The target is a thioesterase domain-containing protein from Hyphomonadaceae.

Target sequence: MTNLTDLTVPLSQLSFDCNDTARTLAASGDTIQIGGLLQAVIRRHAAAELEDGEPLTVSVTFDVSAAAAPGDEVVFQSRIDRRTRTLIFASGIAAQAGNHLLKATVVFRIA

Starting minibinder sequence: ENLTIRTINLSKYIELARRVDPELGEYAERQVESLPPDETEFSEFRPSDLPDGLYALAIRFADGRTRIFLIRFDDDDDDDD

Backbone model:
Amino acid sequence: MTNLTDLTVPLSQLSFDCNDTARTLAASGDTIQIGGLLQAVIRRHAAAELEDGEPLTVSVTFDVSAAAAPGDEVVFQSRIDRRTRTLIFASGIAAQAGNHLLKATVVFRIA
Amino acid sequence: ENLTIRTINLSKYIELARRVDPELGEYAERQVESLPPDETEFSEFRPSDLPDGLYALAIRFADGRTRIFLIRFDDDDDDDD
């Protein structure tokens, strides 16, 4: 069964400052790629909140505001918004030189 | 595995979210309540005809922004082989 985060973007393109902040220097300007990277950042953050188990993506919402300029750095920031017994609600943004590109809100089932 | 992406409307998105988890349903309702009235919807399946898969709704706002909802639905009574 395919997880939504398996819309495969290599984490090797990301440099992590900490659990909630990452960046990439290889931005293509492709909104799908940027969205995939943002999802991966959010999922990694959610996984760090769990002692056991793995977050399984059940829902994603994207808010697309602007296109990325190719070749420039994109900064990703994530947060854990809410945790219940069965779900994690998390979100993140992608920005480029302070310009908001897109937001993702992801809901994970705790497995 | 091959997952088919299906286009749905706002009320189906809420229905699917509720069937996945009641708390996800509450979240989906709040997301829809925040939408301006100029969204676009497409027709979709009846509840009894929802196969497993990915469901998507894209809404284009008047100012050019786009919101995309994605939800994975697995049938609760799936005794299928």

All complexes here are modeled, so structures and binding outcomes alike are predictions rather than measurements.

## Mutant 1

What follows from changing binder Leu70 to Ile and Arg72 to Phe, both in strand 3?

Result: Predicted binding is greatly improved, and this mutant becomes the current lead. Like leucine, Ile70 hydrogen-bonds through its backbone to target Ser59 and Val60 and rests against Val60 and Phe62. Phe72 keeps the backbone pairing with target Val58 and adds packing against Thr57 and Val58. Binder Leu24 also reaches Val58, while binder Arg67 stops packing against target Asp63. Better nonpolar coverage may explain the gain, though neither substitution is tested alone.

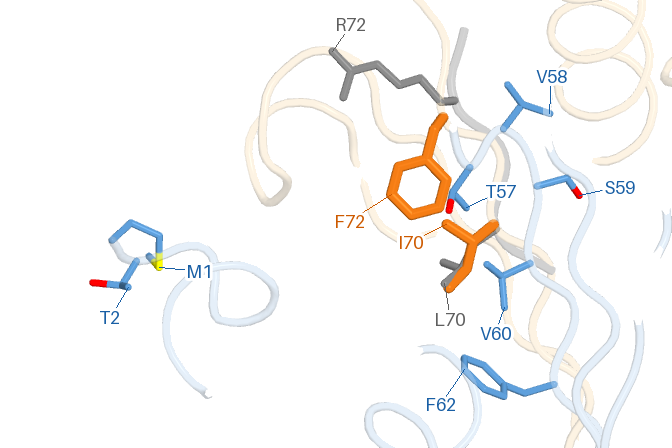
Leu70 to Ile and Arg72 to Phe near target Thr57, Val58, Val60 and Phe62, with old side chains gray, new ones orange and target residues blue. Only one of the repeated predictions is pictured each time, with dashes for its possible hydrogen bonds; a bond that most other predictions lack is treated as absent in the text.

## Mutant 2

How does Glu23 to His, in binder helix 2, fare?

Result: It is predicted to impair binding severely. Glu23 forms a salt bridge with target Arg82 and both touches and hydrogen-bonds to Thr84. The mutant cannot be placed reliably, perhaps because histidine lacks the negative charge that complements arginine.

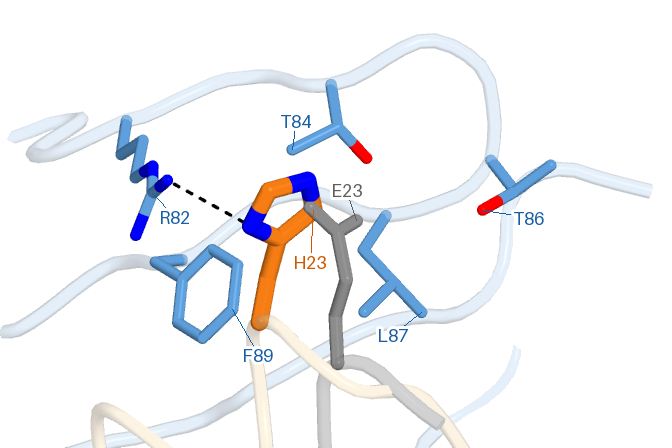
Glu23 to His beside target Arg82, Thr84 and Thr86.

## Mutant 3

What about Tyr27 to His in binder helix 2, with Ser43 to Tyr in strand 1?

Result: The pair is predicted to be beneficial and joins the current lead. His27 lies against target Phe89 as tyrosine did, and position 43 has no stable target contact either way. Elsewhere, binder Gln31 gains a hydrogen bond to target Thr61, and binder Arg67 again packs against target Asp63. The benefit may therefore be indirect, and could come from either substitution.

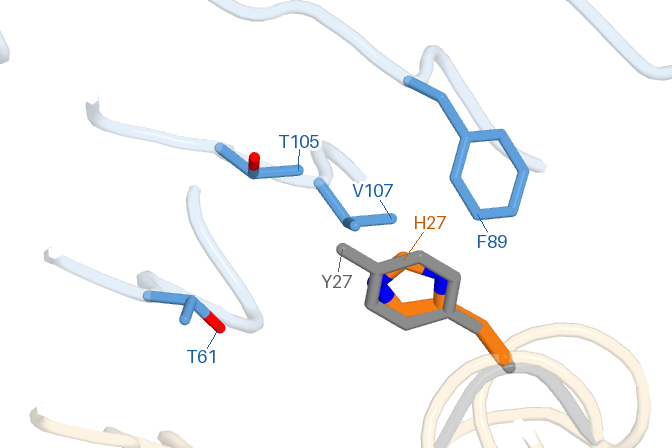
Tyr27 to His near target Thr61, Phe89, Thr105 and Val107.

## Mutant 4

What does binder Glu23 to Lys do?

Result: Predicted binding is sharply reduced, and no dependable complex emerges. Lysine would bring a positive charge to where glutamate pairs with target Arg82, plausibly turning attraction into repulsion.

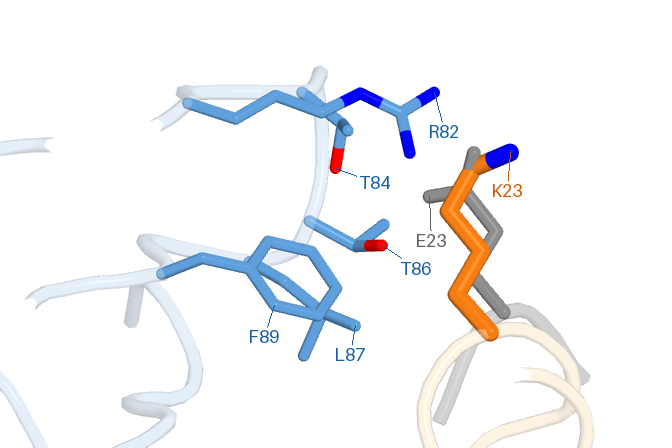
Glu23 to Lys, laid onto the earlier design's pose, near target Arg82 and Thr84.

## Mutant 5

How does the binder respond to Asp21 to Gln, in the loop before helix 2, plus Glu23 to Tyr?

Result: The combination is predicted to be strongly deleterious, leaving the binder's placement uncertain. In the current lead, Asp21 hydrogen-bonds to target Thr86 and touches Leu87, while Glu23 engages target Arg82 and Thr84. Removing both carboxylates probably disrupts this polar patch.

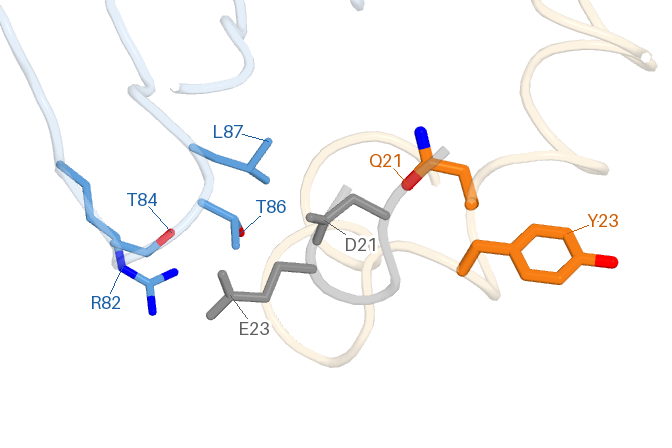
Asp21 to Gln and Glu23 to Tyr, overlaid on the earlier design's pose, with target Arg82, Thr84, Thr86 and Leu87.

## Mutant 6

What is the effect of binder Phe72 to Leu?

Result: Predicted binding is much reduced. Leucine retains the backbone hydrogen bond and packing with target Val58 but loses Thr57. Being hydrophobic seems insufficient here, as the broad ring covers surface that leucine misses.

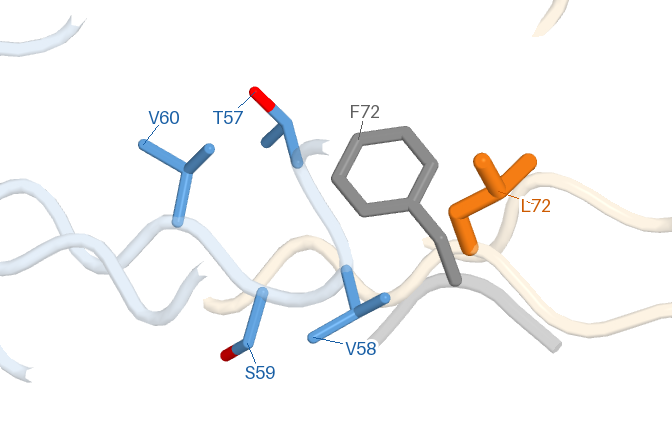
Phe72 to Leu alongside target Thr57 through Val60.

## Mutant 7

What comes of Val20 to Phe in binder helix 1, with Arg30 to Glu in helix 2?

Result: Together they are predicted to impair binding greatly. Val20 nestles against target Val58, and its backbone hydrogen-bonds to Arg109. Binder Arg30 sits near the like charge of target Arg82, so glutamate might seem helpful, yet the mutant has no trustworthy bound arrangement. Crowding by Phe20 is one possible cause.

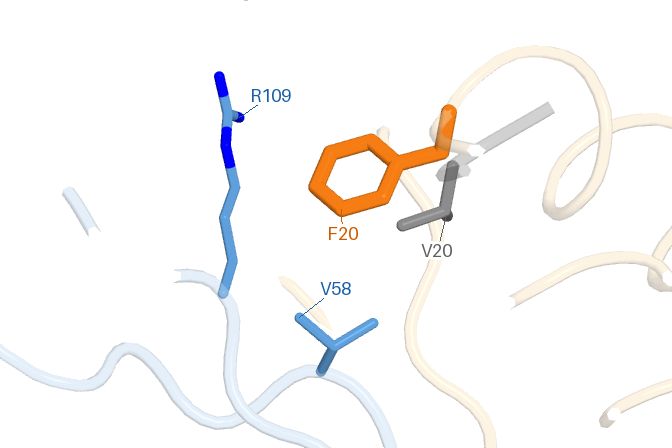
Val20 to Phe near target Val58 and Arg109.

## Mutant 8

What if the binder takes Val20 to Asn and, in strand 3, Arg67 to Tyr?

Result: A large reduction in binding is predicted, with no reliable placement. Asparagine would put a polar group against nonpolar target Val58. Arg67 lies across target Thr61 and Asp63 and forms a salt bridge with the latter, which tyrosine cannot replace. Either change could be responsible.

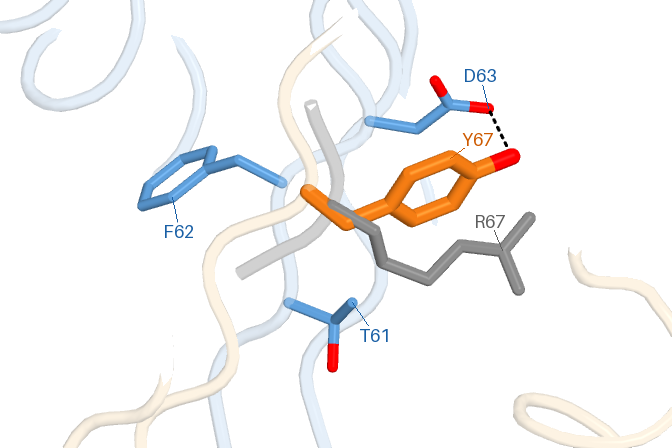
Arg67 to Tyr beside target Thr61, Phe62 and Asp63.

## Mutant 9

How does binder Ile70 to Phe compare with the current lead?

Result: It is predicted to be highly deleterious. The backbone bonds to target Ser59 and Val60 persist, as does packing with Val60 and Phe62, so the contacts do not explain the loss. The ring may fit less comfortably than a smaller aliphatic group.

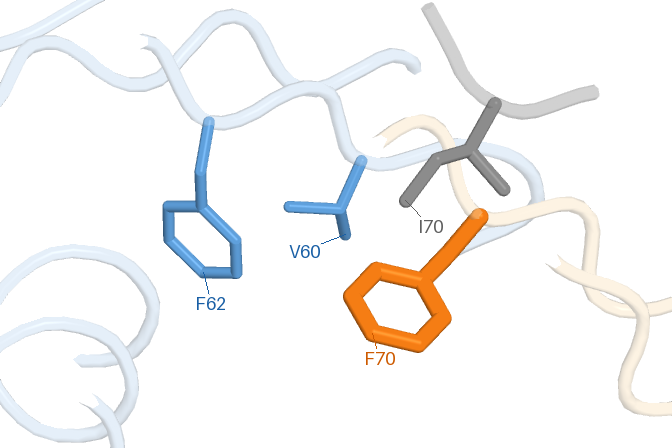
Ile70 to Phe next to target Val60 and Phe62.

## Mutant 10

What happens with binder Glu23 to Asp and Phe72 to Lys?

Result: Predicted binding falls steeply. Asp23 keeps the charge but, being shorter, only grazes target Arg82, Thr84, Leu87 and Phe89. Lys72 holds on to target Val58 but loses Thr57, and binder Val20 and Leu24 also lose their packing against Val58. Both shorter reach and poorer nonpolar coverage may contribute.

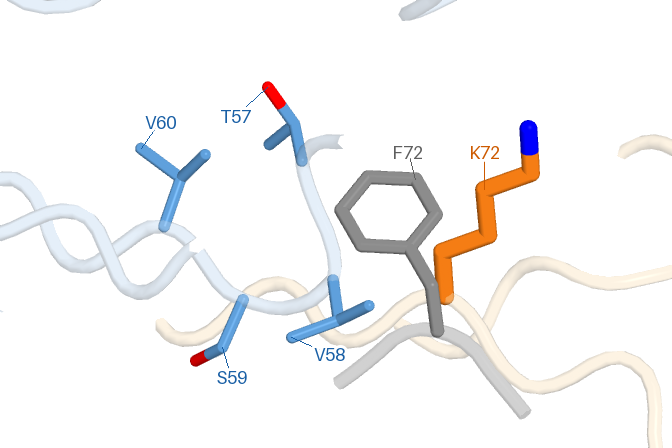
Phe72 to Lys alongside target Thr57 through Val60.

## Mutant 11

How do Tyr13 to His in binder helix 1 and Gln31 to Glu in helix 2 perform?

Result: They are predicted to impair binding heavily, and the modeled complex is uncertain. Beforehand, Tyr13 only brushes target Ser59 and Thr61, while Gln31 hydrogen-bonds to that threonine. These light contacts do not readily explain so large a loss.

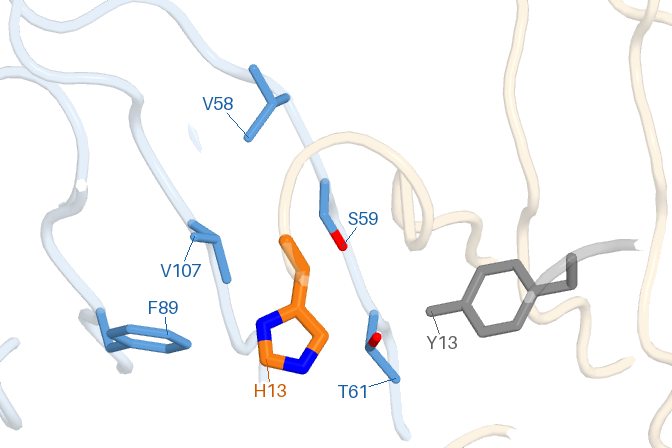
Tyr13 to His, superimposed on the earlier design's pose, near target Ser59, Thr61 and Phe89.

## Mutant 12

What does Phe69 to Met, in binder strand 3, bring?

Result: It is predicted to improve binding and is carried into the current lead. Phenylalanine packs against target Thr61, whereas methionine only skims Val60 and Thr61. Neighboring binder Ile68, however, gains packing against target Phe62. A flexible side chain may let the strand settle more favorably.

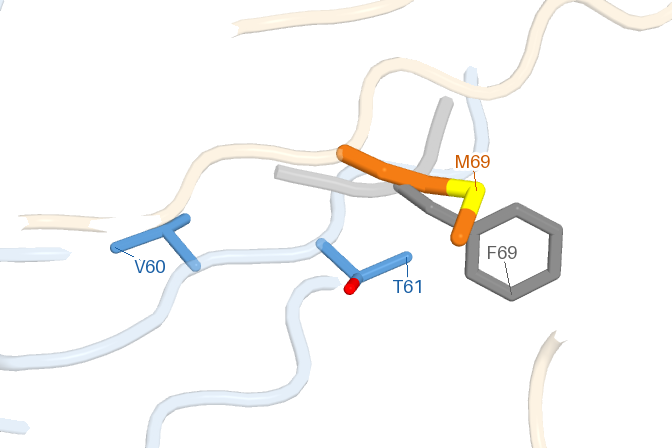
Phe69 to Met near target Val60 and Thr61.

## Mutant 13

What follows from Leu24 to Trp in binder helix 2, with Phe72 to Trp?

Result: Predicted binding is greatly reduced, and the mutant finds no convincing position. In the current lead, Leu24 fits against target Val58, Ser59 and Val107, and Phe72 spans target Thr57 through Val60. Tryptophan may be too bulky for one or both sites.

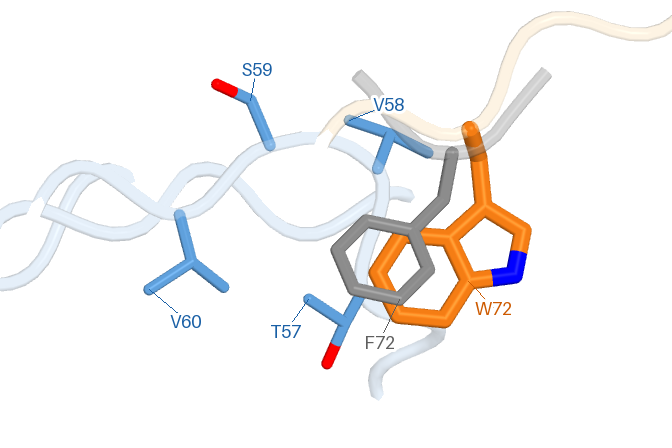
Phe72 to Trp alongside target Thr57 through Val60.

## Mutant 14

How does binder Gln31 to Glu fare with Ala58 to Asp in strand 2?

Result: The pair is predicted to be deleterious. Glu31 preserves the hydrogen bond to target Thr61, binder position 58 has no lasting target contact before or after, and binder Phe72 gains packing against target Leu4. These contacts leave the decline unexplained.

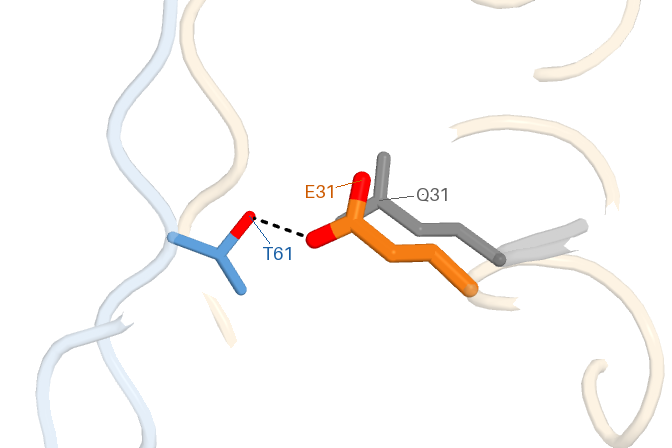
Gln31 to Glu beside target Thr61.

## Mutant 15

What does binder Ala58 to Asp do alone?

Result: Predicted binding is reduced, so this substitution could account for the previous decline. Neither side chain steadily touches the target, but binder Ile68 loses its packing against target Phe62. Aspartate, generally a poor strand former, may disturb the binder's own sheet.

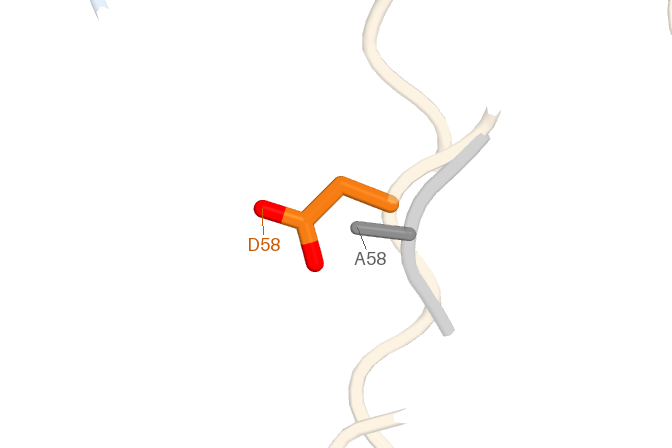
Binder Ala58 to Asp, with no target residue close enough to draw.

## Mutant 16

What if binder Gln31 to Glu accompanies Arg65 to Ser in strand 3?

Result: This pairing is predicted to impair binding severely. Position 31 still hydrogen-bonds to target Thr61. Arg65 lightly contacts target Asp63, Val64 and Ser65, while serine grazes only Val64. Losing a positive charge near Asp63 may matter, although that substitution is not isolated.

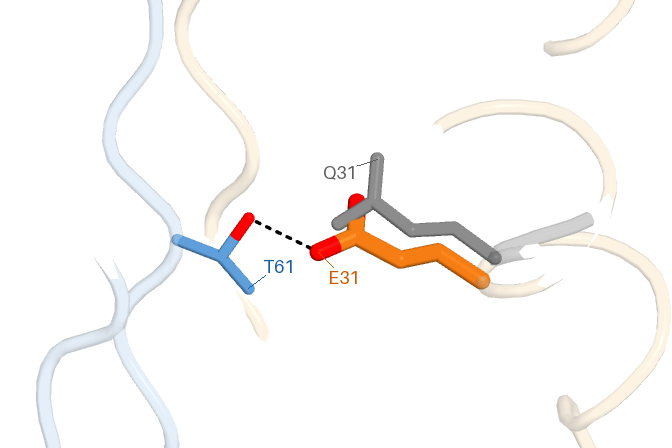
Gln31 to Glu next to target Thr61.

## Mutant 17

What is the effect of Asp74 to Gly, in the binder loop after strand 3?

Result: It is predicted to be strongly deleterious, with no dependable bound position. Asp74 makes no persistent target contact, so the contacts offer no explanation. Glycine might loosen the end of the strand.

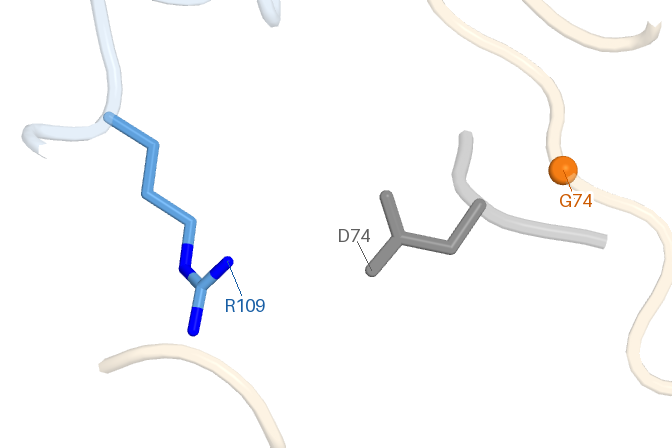
Asp74 to Gly with target Arg109.

## Mutant 18

How do binder Asp21 to Glu and, in strand 3, Ile68 to Gly turn out?

Result: Predicted binding is sharply reduced, and the complex cannot be modeled with confidence. The longer glutamate may fit poorly where Asp21 meets target Thr86 and Leu87. Ile68 pairs its backbone with target Phe62 and packs against it, so glycine would remove that packing and could weaken the strand. The two effects cannot be separated.

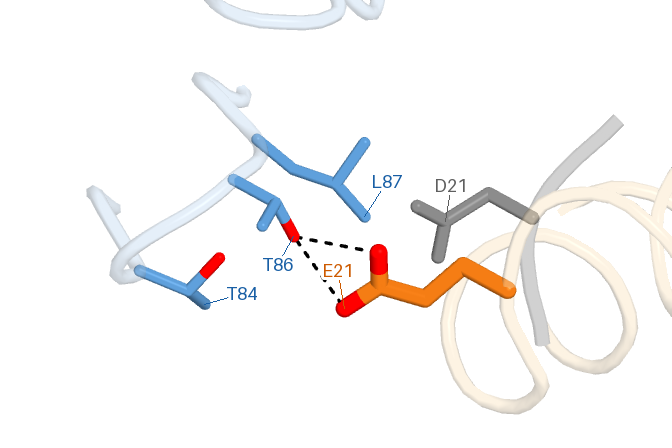
Asp21 to Glu near target Thr84, Thr86 and Leu87.

## The resulting design

The best design is mutant 12, which carries Tyr27 to His, Ser43 to Tyr, Phe69 to Met, Leu70 to Ile and Arg72 to Phe. Its predicted binding is greatly improved over the start, and its interface is modeled with confidence.

Final sequence: ENLTIRTINLSKYIELARRVDPELGEHAERQVESLPPDETEFYEFRPSDLPDGLYALAIRFADGRTRIMIIFFDDDDDDDD

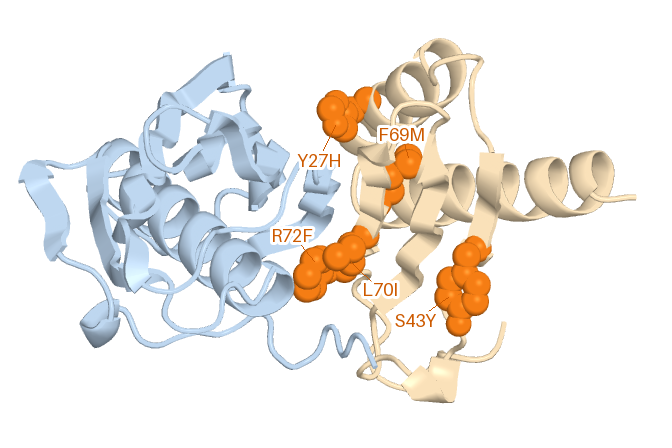
The whole final complex, with the target pale blue, the binder pale orange and side chains that differ from the start as orange spheres.

The predictions favor a binder strand whose positions 66, 68, 70 and 72 pair backbone to backbone with target Val64, Phe62, Val60 and Val58. Isoleucines at 68 and 70 cover nonpolar surface, and Arg67 complements target Asp63. Ring preference depends on the site: phenylalanine is favored over leucine at binder position 72, but loses to isoleucine at 70 and methionine at 69.

On the binder's helical side, the favored design sets aliphatic Val20 and Leu24 against target Val58, the His27 ring against target Phe89, and polar Gln31 at target Thr61. Acidic Asp21 and Glu23 meet the target loop bearing Thr84 and Thr86. Glu23 hydrogen-bonds to both threonines in the final model, while its salt bridge with target Arg82 appears in earlier ones.

The predictions disfavor histidine or lysine at binder position 23 and, on evidence from paired substitutions only, bulky rings at 20 and 24. They also favor keeping binder Ala58 and Asp74, which matter despite having no stable contact with the target.